Nanobody design against a LOB domain-containing protein

The site on this LOB domain-containing protein from fabids is mostly helical and chemically mixed, with aliphatic and aromatic side chains lying among acids, bases and amides. A binder has to cover the greasy parts without stranding the polar groups between them, which pay a price for leaving water. The binder here is a nanobody of 119 residues.

Target sequence: MSSGRCAACKYLRRKCPSDCIFSPYFPSNNPQRFAYVHKIYGANNVGKILKQVPVYLRTEAANSMHFEAQCRMEDKIVIS

Starting nanobody: EVQLVESGGGVVQPGGSLRLSCAASGSTIRFSVLAWYRQAPGKQRELVALIRQFGDTDSADSVKGRFTISRVNAKDTVYLQMNSLRPEDTALYYCYMLRVGRLRPYQYWGQGTLVTVSS

Co-folded model of the target and the binder:
């Protein structure tokens, strides 16, 4: 699905494999989501974290990383 | 050491209500996703309800409108209000916490609290 690369593969400037660990969680219609997460965690760590989480919880792990990254980038709700 | 301790389970008649509590120790819940799962005899564990860091929630279709998950971060406690209980809600209910650290996820499970709905 080269024309439909996920946001992560577009950001990383690579082809999106059919079993891409990022594709289900970083759709191309929200590029800012991956940009935030990449800046705080790095693509390597994002991939490793997702692989350590059971598949049925990976959406929640990605959402948690996005939440933490948004907070840290925007510096609006980071408390103690 | 992070621990999750559930309470509030018991035996109740159909149509009744119960409120489950899950108290976390060893970690604040502020940055975590919290959830309730359940496992009925002979079935796989299933997600019942989930609450995110900003308080937004999701619930299984089978419990929508009847169960409400909530969190009180100041008490490090998550709740499941269960109304209009049915026999098919009989299960062991588990508290679950996901905290994603910088380099790895941390997942915690409680011991479970038994809910029995029978006439």
């Amino acid at each position: 699905m080269s024309s439909g690369r996920c946001a992560a593969c577009k950001y990383l400037r690579r082809k999106c494999p059919s079993d891409c660990i990022f594709s289900p969680y970083f759709p191309s219609n929200n590029p800012q989501r991956f940009a935030y997460v990449h800046k705080i965690y790095g693509a390597n760590n994002v991939g490793k974290i997702l692989k350590q989480v059971p598949v049925y919880l990976r959406t929640e792990a990605a959402n948690s990383m996005h939440f933490e990254a948004q907070c840290r980038m925007e510096d609006k709700i980071v408390i103690s | 050491e992070v621990q999750l301790v559930e309470s509030g389970g018991g035996v109740v008649q159909p149509g009744g209500s119960l409120r489950l509590s899950c108290a976390a120790s060893g970690s604040t819940i502020r940055f975590s996703v919290l959830a309730w799962y359940r496992q009925a005899p002979g079935k796989q564990r299933e997600l019942v309800a989930l609450i995110r860091q900003f308080g937004d929630t999701d619930s299984a279709d089978s419990v929508k409108g009847r169960f409400t998950i909530s969190r009180v971060n100041a008490k490090d406690t998550v709740y499941l209000q269960m109304n209009s209980l049915r026999p098919e809600d009989t299960a062991l209910y588990y508290c679950y916490m996901l905290r994603v650290g910088r380099l790895r996820p941390y997942q915690y499970w409680g011991q479970g609290t038994l809910v029995t709905v029978s006439s």

Every structure is a model, and every statement about binding is a prediction drawn from it, with nothing measured. Residues are numbered sequentially along each chain, not by an antibody scheme. Each mutant is made from the best design so far, the incumbent, and compared with it. Mutations are always in the nanobody.

Mutant 1. F31W enlarges a CDR1 phenylalanine that only grazes target F67. The modelled interaction gets weaker, and the starting design remains the incumbent. The model finds no reliable placement for the mutant, so contacts cannot explain the loss, although the indole may be too bulky here.

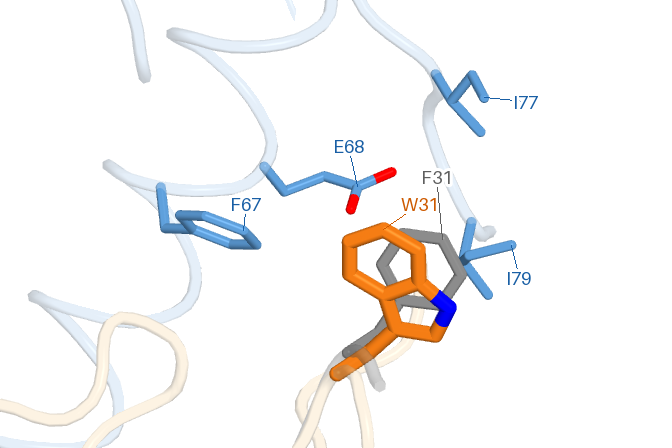
F31W near target F67 and E68, with the old side chain in gray, the new one in orange and target residues in blue. In every panel, a dashed line is a polar contact in that particular model; the description keeps to bonds found in a majority of the models.

Mutant 2. T28S/Q53P/V100I changes all three CDRs. T28 has no steady contact, Q53 hydrogen-bonds to target S64, and V100 packs against target I49, A61, S64 and M65. Predicted affinity rises sharply, and this becomes the incumbent. S28 stays free, P53 rests on target S64 and F67, and I100 covers target I49, A61 and M65. The nanobody's F31 also gains packing on target E68 and C71 and a backbone hydrogen bond to target S64. A stiffer CDR2 and a fuller hydrophobic fit are both plausible causes, but no single mutation can be credited.

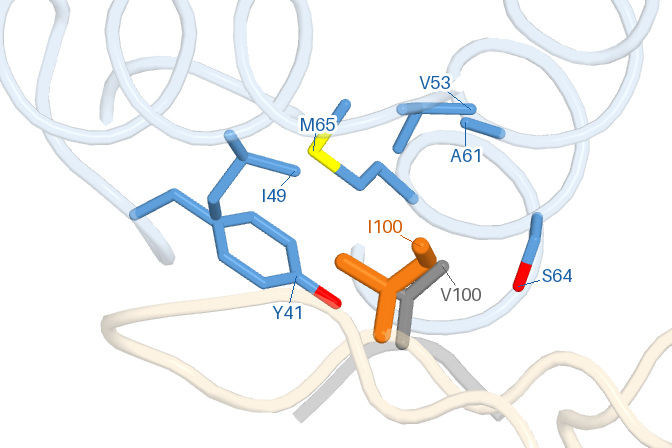
V100I among target I49, A61, S64 and M65.

Mutant 3. I100A trims the CDR3 side chain lying on target I49, A61 and M65. Predicted affinity falls steeply, so the incumbent stays. The nanobody adopts a different pose, with A100 against target N63 and F67. A methyl group is probably too small to fill the hydrophobic patch and hold the loop there.

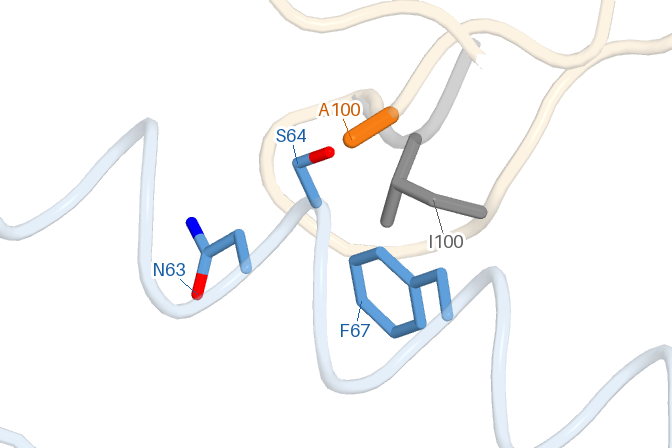
I100A near target N63, S64 and F67, with the old binder laid onto the new pose.

Mutant 4. L50Y/R52Y replaces two CDR2 residues that pack on target E60, with R52 also forming a salt bridge to it. The mutant is far less likely to bind, by the model, and is dropped. No dependable pose emerges. Tyrosine cannot supply the lost positive charge, and two rings may crowd the glutamate, though these effects are not separated.

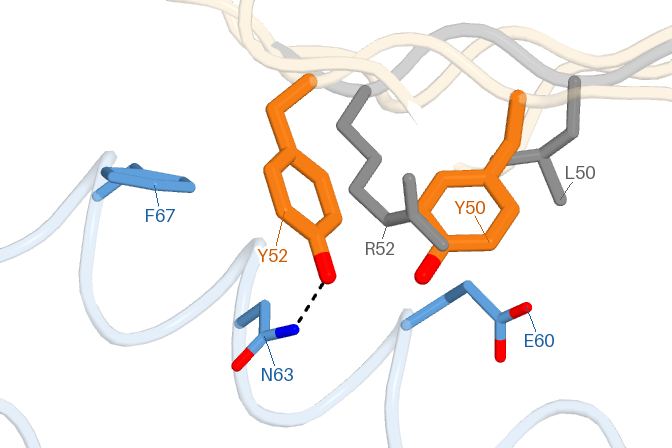
L50Y/R52Y near target E60, N63 and F67.

Mutant 5. D56G removes a CDR2 carboxylate that has no steady target contact. The modelled interaction gets stronger, and G56 joins the incumbent. The glycine makes no steady contact either, and the backbone hydrogen bond from nanobody F31 to target S64 disappears, so contacts do not explain the gain. Glycine may ease the CDR2 turn, or losing a negative charge may help on the loop that faces target E60.

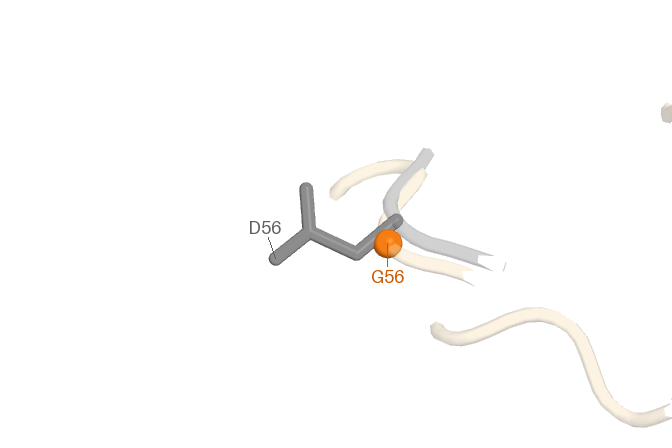
D56G, with no target residue close enough to be drawn.

Mutant 6. R102N/Q107A shortens two CDR3 residues. R102 hydrogen-bonds to the backbone of target I40 while sitting near the like charge of target R72, and Q107 brushes target P54. The pair is predicted to diminish binding greatly and is not kept. The model cannot place it with confidence. Arginine's reach may be worth more than any repulsion it suffers, but Q107A could share the blame.

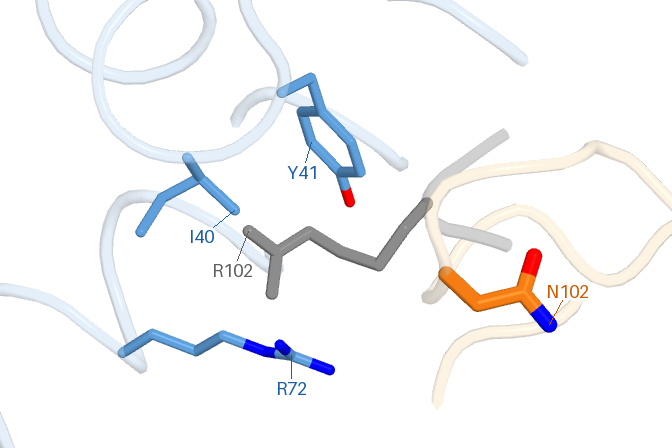
R102N near target I40, Y41 and R72.

Mutant 7. Y96T swaps the CDR3 ring that packs on target L57 for a small, branched side chain. Predicted affinity drops a long way, and the incumbent stands. There is no trustworthy pose to inspect. Threonine probably cannot reach the leucine, and the tyrosine may also support its own loop.

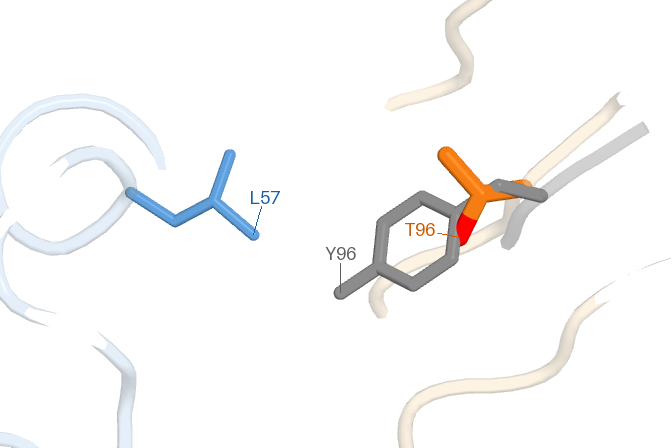
Y96T beside target L57.

Mutant 8. F31Y/Y96G/G101Y alters three contacts: F31 lies on target F67, E68 and C71, Y96 lies on target L57, and G101 skims target Y41 and I49. The modelled interaction gets much weaker, and all three mutations are discarded. The mutant has no settled pose. Removing the ring at 96 could be enough, given mutant 7, so little can be concluded about either new tyrosine.

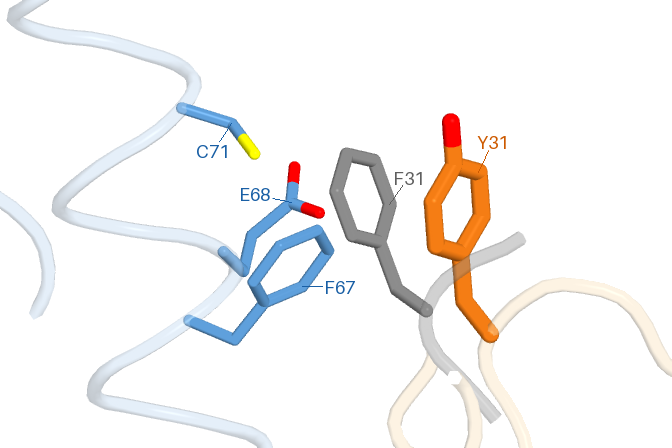
F31Y against target F67, E68 and C71.

Mutant 9. F31N/V33Q puts two amides into CDR1, where F31 packs on target F67, E68 and C71 and V33 lightly touches target E60 and S64. By the model, binding becomes much less likely, and the incumbent is retained. No convincing complex forms. The likely cost is exchanging nonpolar surface for groups that need hydrogen-bond partners, with each position's share unknown.

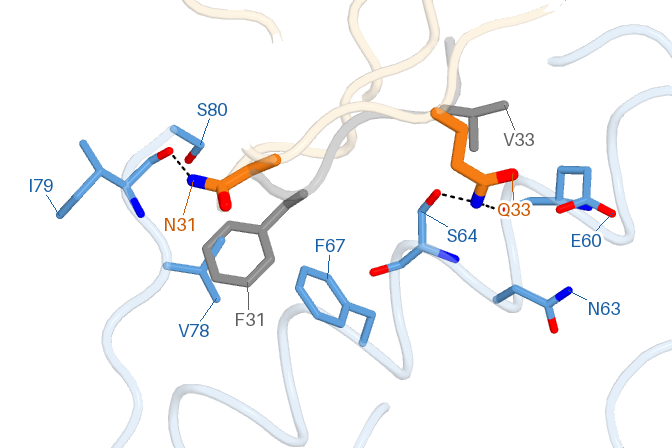
F31N/V33Q near target E60, S64 and F67.

Mutant 10. R52L changes only the arginine that packs on target E60 and forms a salt bridge with it. Predicted affinity falls heavily, so R52 stays. The pose again becomes uncertain. Leucine offers packing but no charge, which suggests, in line with mutant 4, that this glutamate needs a positive partner.

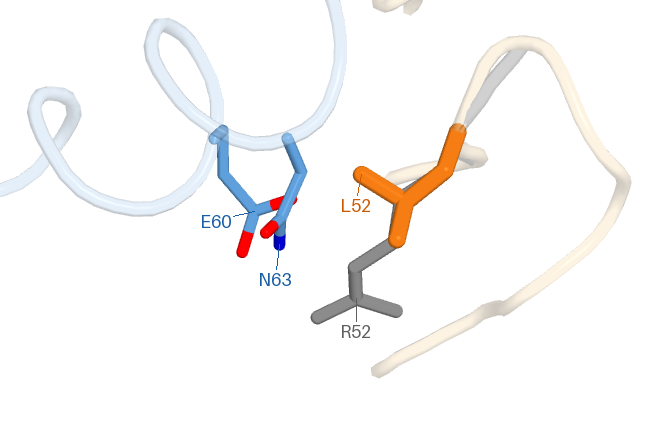
R52L near target E60 and N63, with the variant laid onto the earlier design's pose.

Mutant 11. R102W/L103T/P105S rewrites part of CDR3. R102 bonds to the target I40 backbone, L103 grazes target N45, I49 and Q52, and P105 packs on target I49, Q52 and V53. The combination is predicted to diminish binding severely and is set aside. Without a credible pose, the cause is open: it gives up both the arginine and a proline that probably shapes the loop while covering nonpolar surface.

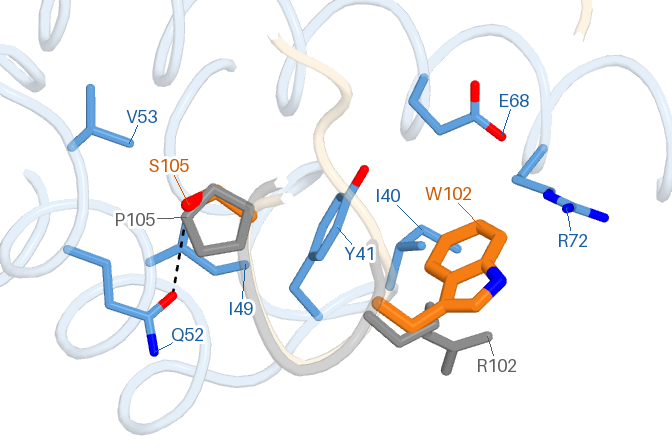
R102W and P105S near target I40, I49, Q52, V53 and R72.

Mutant 12. F54W/L103E enlarges the CDR2 ring on target F67 and puts an acid in place of the leucine that skims target N45, I49 and Q52. The pair is predicted to boost binding and becomes the incumbent. W54 spans target N63 and F67, E103 packs on target N45, and nanobody R102 gains a backbone hydrogen bond to that same asparagine. A broader ring and a better match to a polar edge could each contribute.

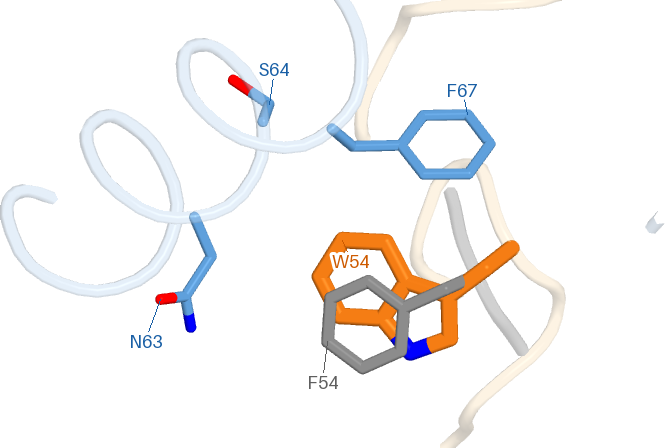
F54W beside target N63, S64 and F67.

Mutant 13. F31L/V33L/R104K makes three fairly conservative swaps. F31 packs on target F67, E68 and C71, V33 brushes target E60 and S64, and R104 brushes target I49 and Q52. The modelled interaction weakens greatly, leaving the incumbent in place. L31 keeps target F67 and E68 but loses C71, L33 now packs on target E60, and K104 stays peripheral. Losing the ring or crowding the glutamate could be responsible, but the small contact changes do not clearly account for so large a loss.

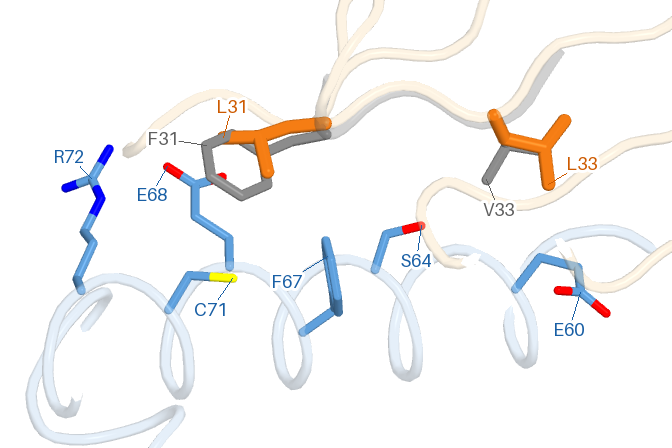
F31L/V33L near target E60, F67, E68 and C71.

Mutant 14. F31S/G101S replaces the ring on target F67, E68 and C71, along with the glycine that grazes target Y41 and I49. Predicted affinity falls, and neither serine is kept. S31 only just reaches target E68, while S101 makes the same light contacts as glycine. Nanobody R102 gains packing on target Y41, and E103 loses its packing on target N45. The vacated aromatic contact is the likeliest cause.

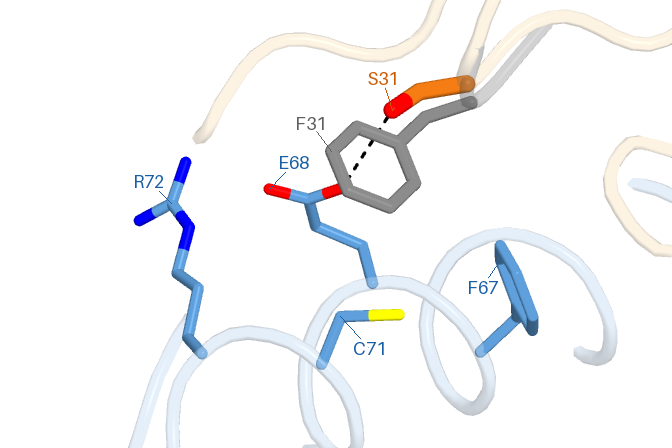
F31S near target F67, E68 and C71.

Mutant 15. E103N substitutes a shorter, neutral amide for the glutamate packed on target N45. Predicted affinity is essentially unchanged, and the incumbent keeps E103. N103 makes only glancing contact with target N45, I49 and Q52. Neither the charge nor the close packing seems necessary, which hints that the gain in mutant 12 owes more to W54 or to removing the leucine.

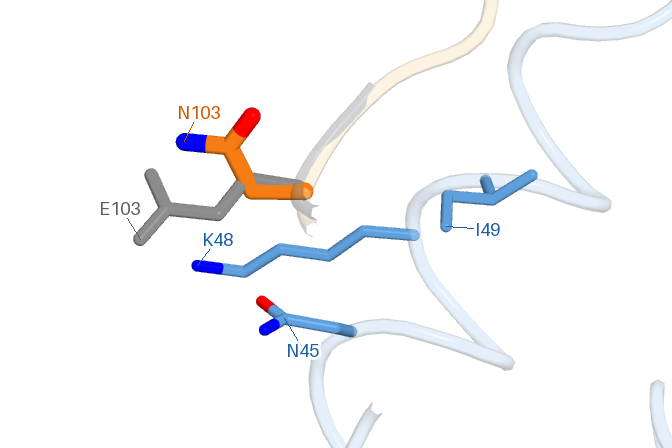
E103N near target N45, K48 and I49.

Mutant 16. F31S alone removes the ring from target F67, E68 and C71. The mutant is less likely to bind, by the model, and F31 stays. Serine retains only a faint contact with target E68. This mutation is therefore enough to give a loss like that of mutant 14, probably by uncovering that stretch of helix.

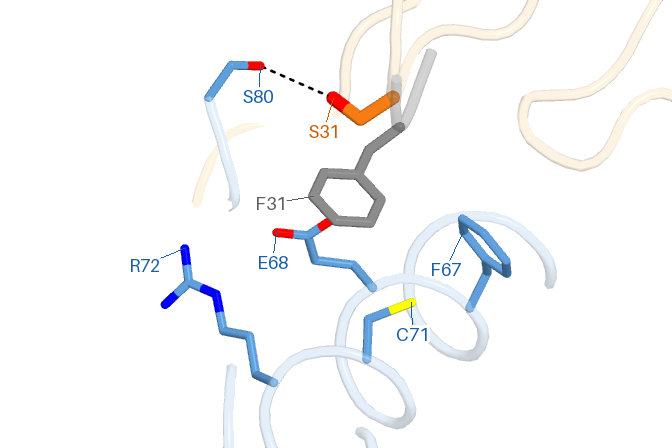
F31S near target F67, E68, C71 and R72.

Mutant 17. R102Q replaces the arginine whose backbone hydrogen-bonds to target N45. The modelled interaction gets far weaker, and the incumbent holds. Q102 preserves that bond, but neighboring E103 loses its packing on target N45. Mutant 15 gives up the same packing harmlessly, so contacts do not explain this result. Arginine's length or charge may matter, as mutants 6 and 11 also allow.

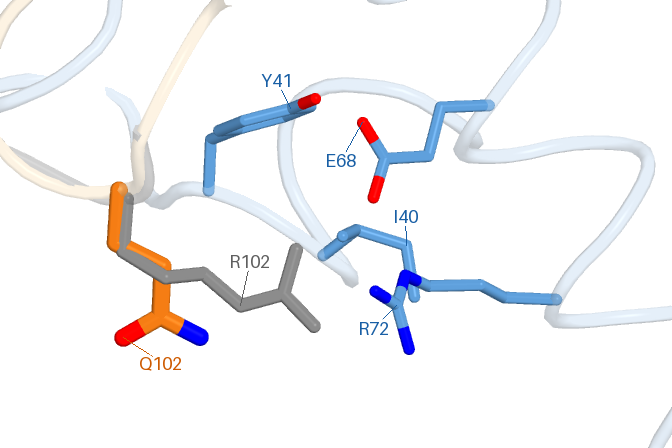
R102Q near target I40, Y41, E68 and R72.

The best design overall is mutant 12, which carries T28S/Q53P/F54W/D56G/V100I/L103E. Its predicted affinity is far above that of the start, and its interface is modelled with confidence.

Final nanobody: EVQLVESGGGVVQPGGSLRLSCAASGSSIRFSVLAWYRQAPGKQRELVALIRPWGGTDSADSVKGRFTISRVNAKDTVYLQMNSLRPEDTALYYCYMLRIGRERPYQYWGQGTLVTVSS

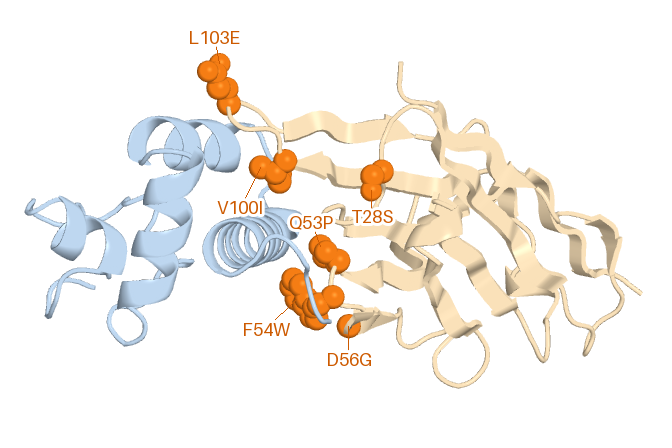
The final complex, with the target in pale blue, the binder in pale orange and side chains that differ from the start as orange spheres.

The predictions favor a binder that covers this target's nonpolar patches and pairs a charge with its E60. In CDR3, that means a substantial aliphatic side chain such as I100 on target I49, A61 and M65, and the ring of Y96 on target L57. Around target F67, they favor F31, which also reaches target E68 and C71, and which does better than tryptophan or serine. R52 should stay opposite target E60, and R102 is preferred to glutamine for reasons the contacts leave unclear.

P53 and W54 on target F67, and P105 on target I49, Q52 and V53, belong to the favored interface, though none is tested alone. Away from the contacts, glycine is preferred to aspartate at nanobody position 56, while position 103 accepts glutamate or asparagine about equally. The predictions argue against shrinking the side chains at nanobody positions 31, 96 and 100, and against neutralizing either R52 or R102.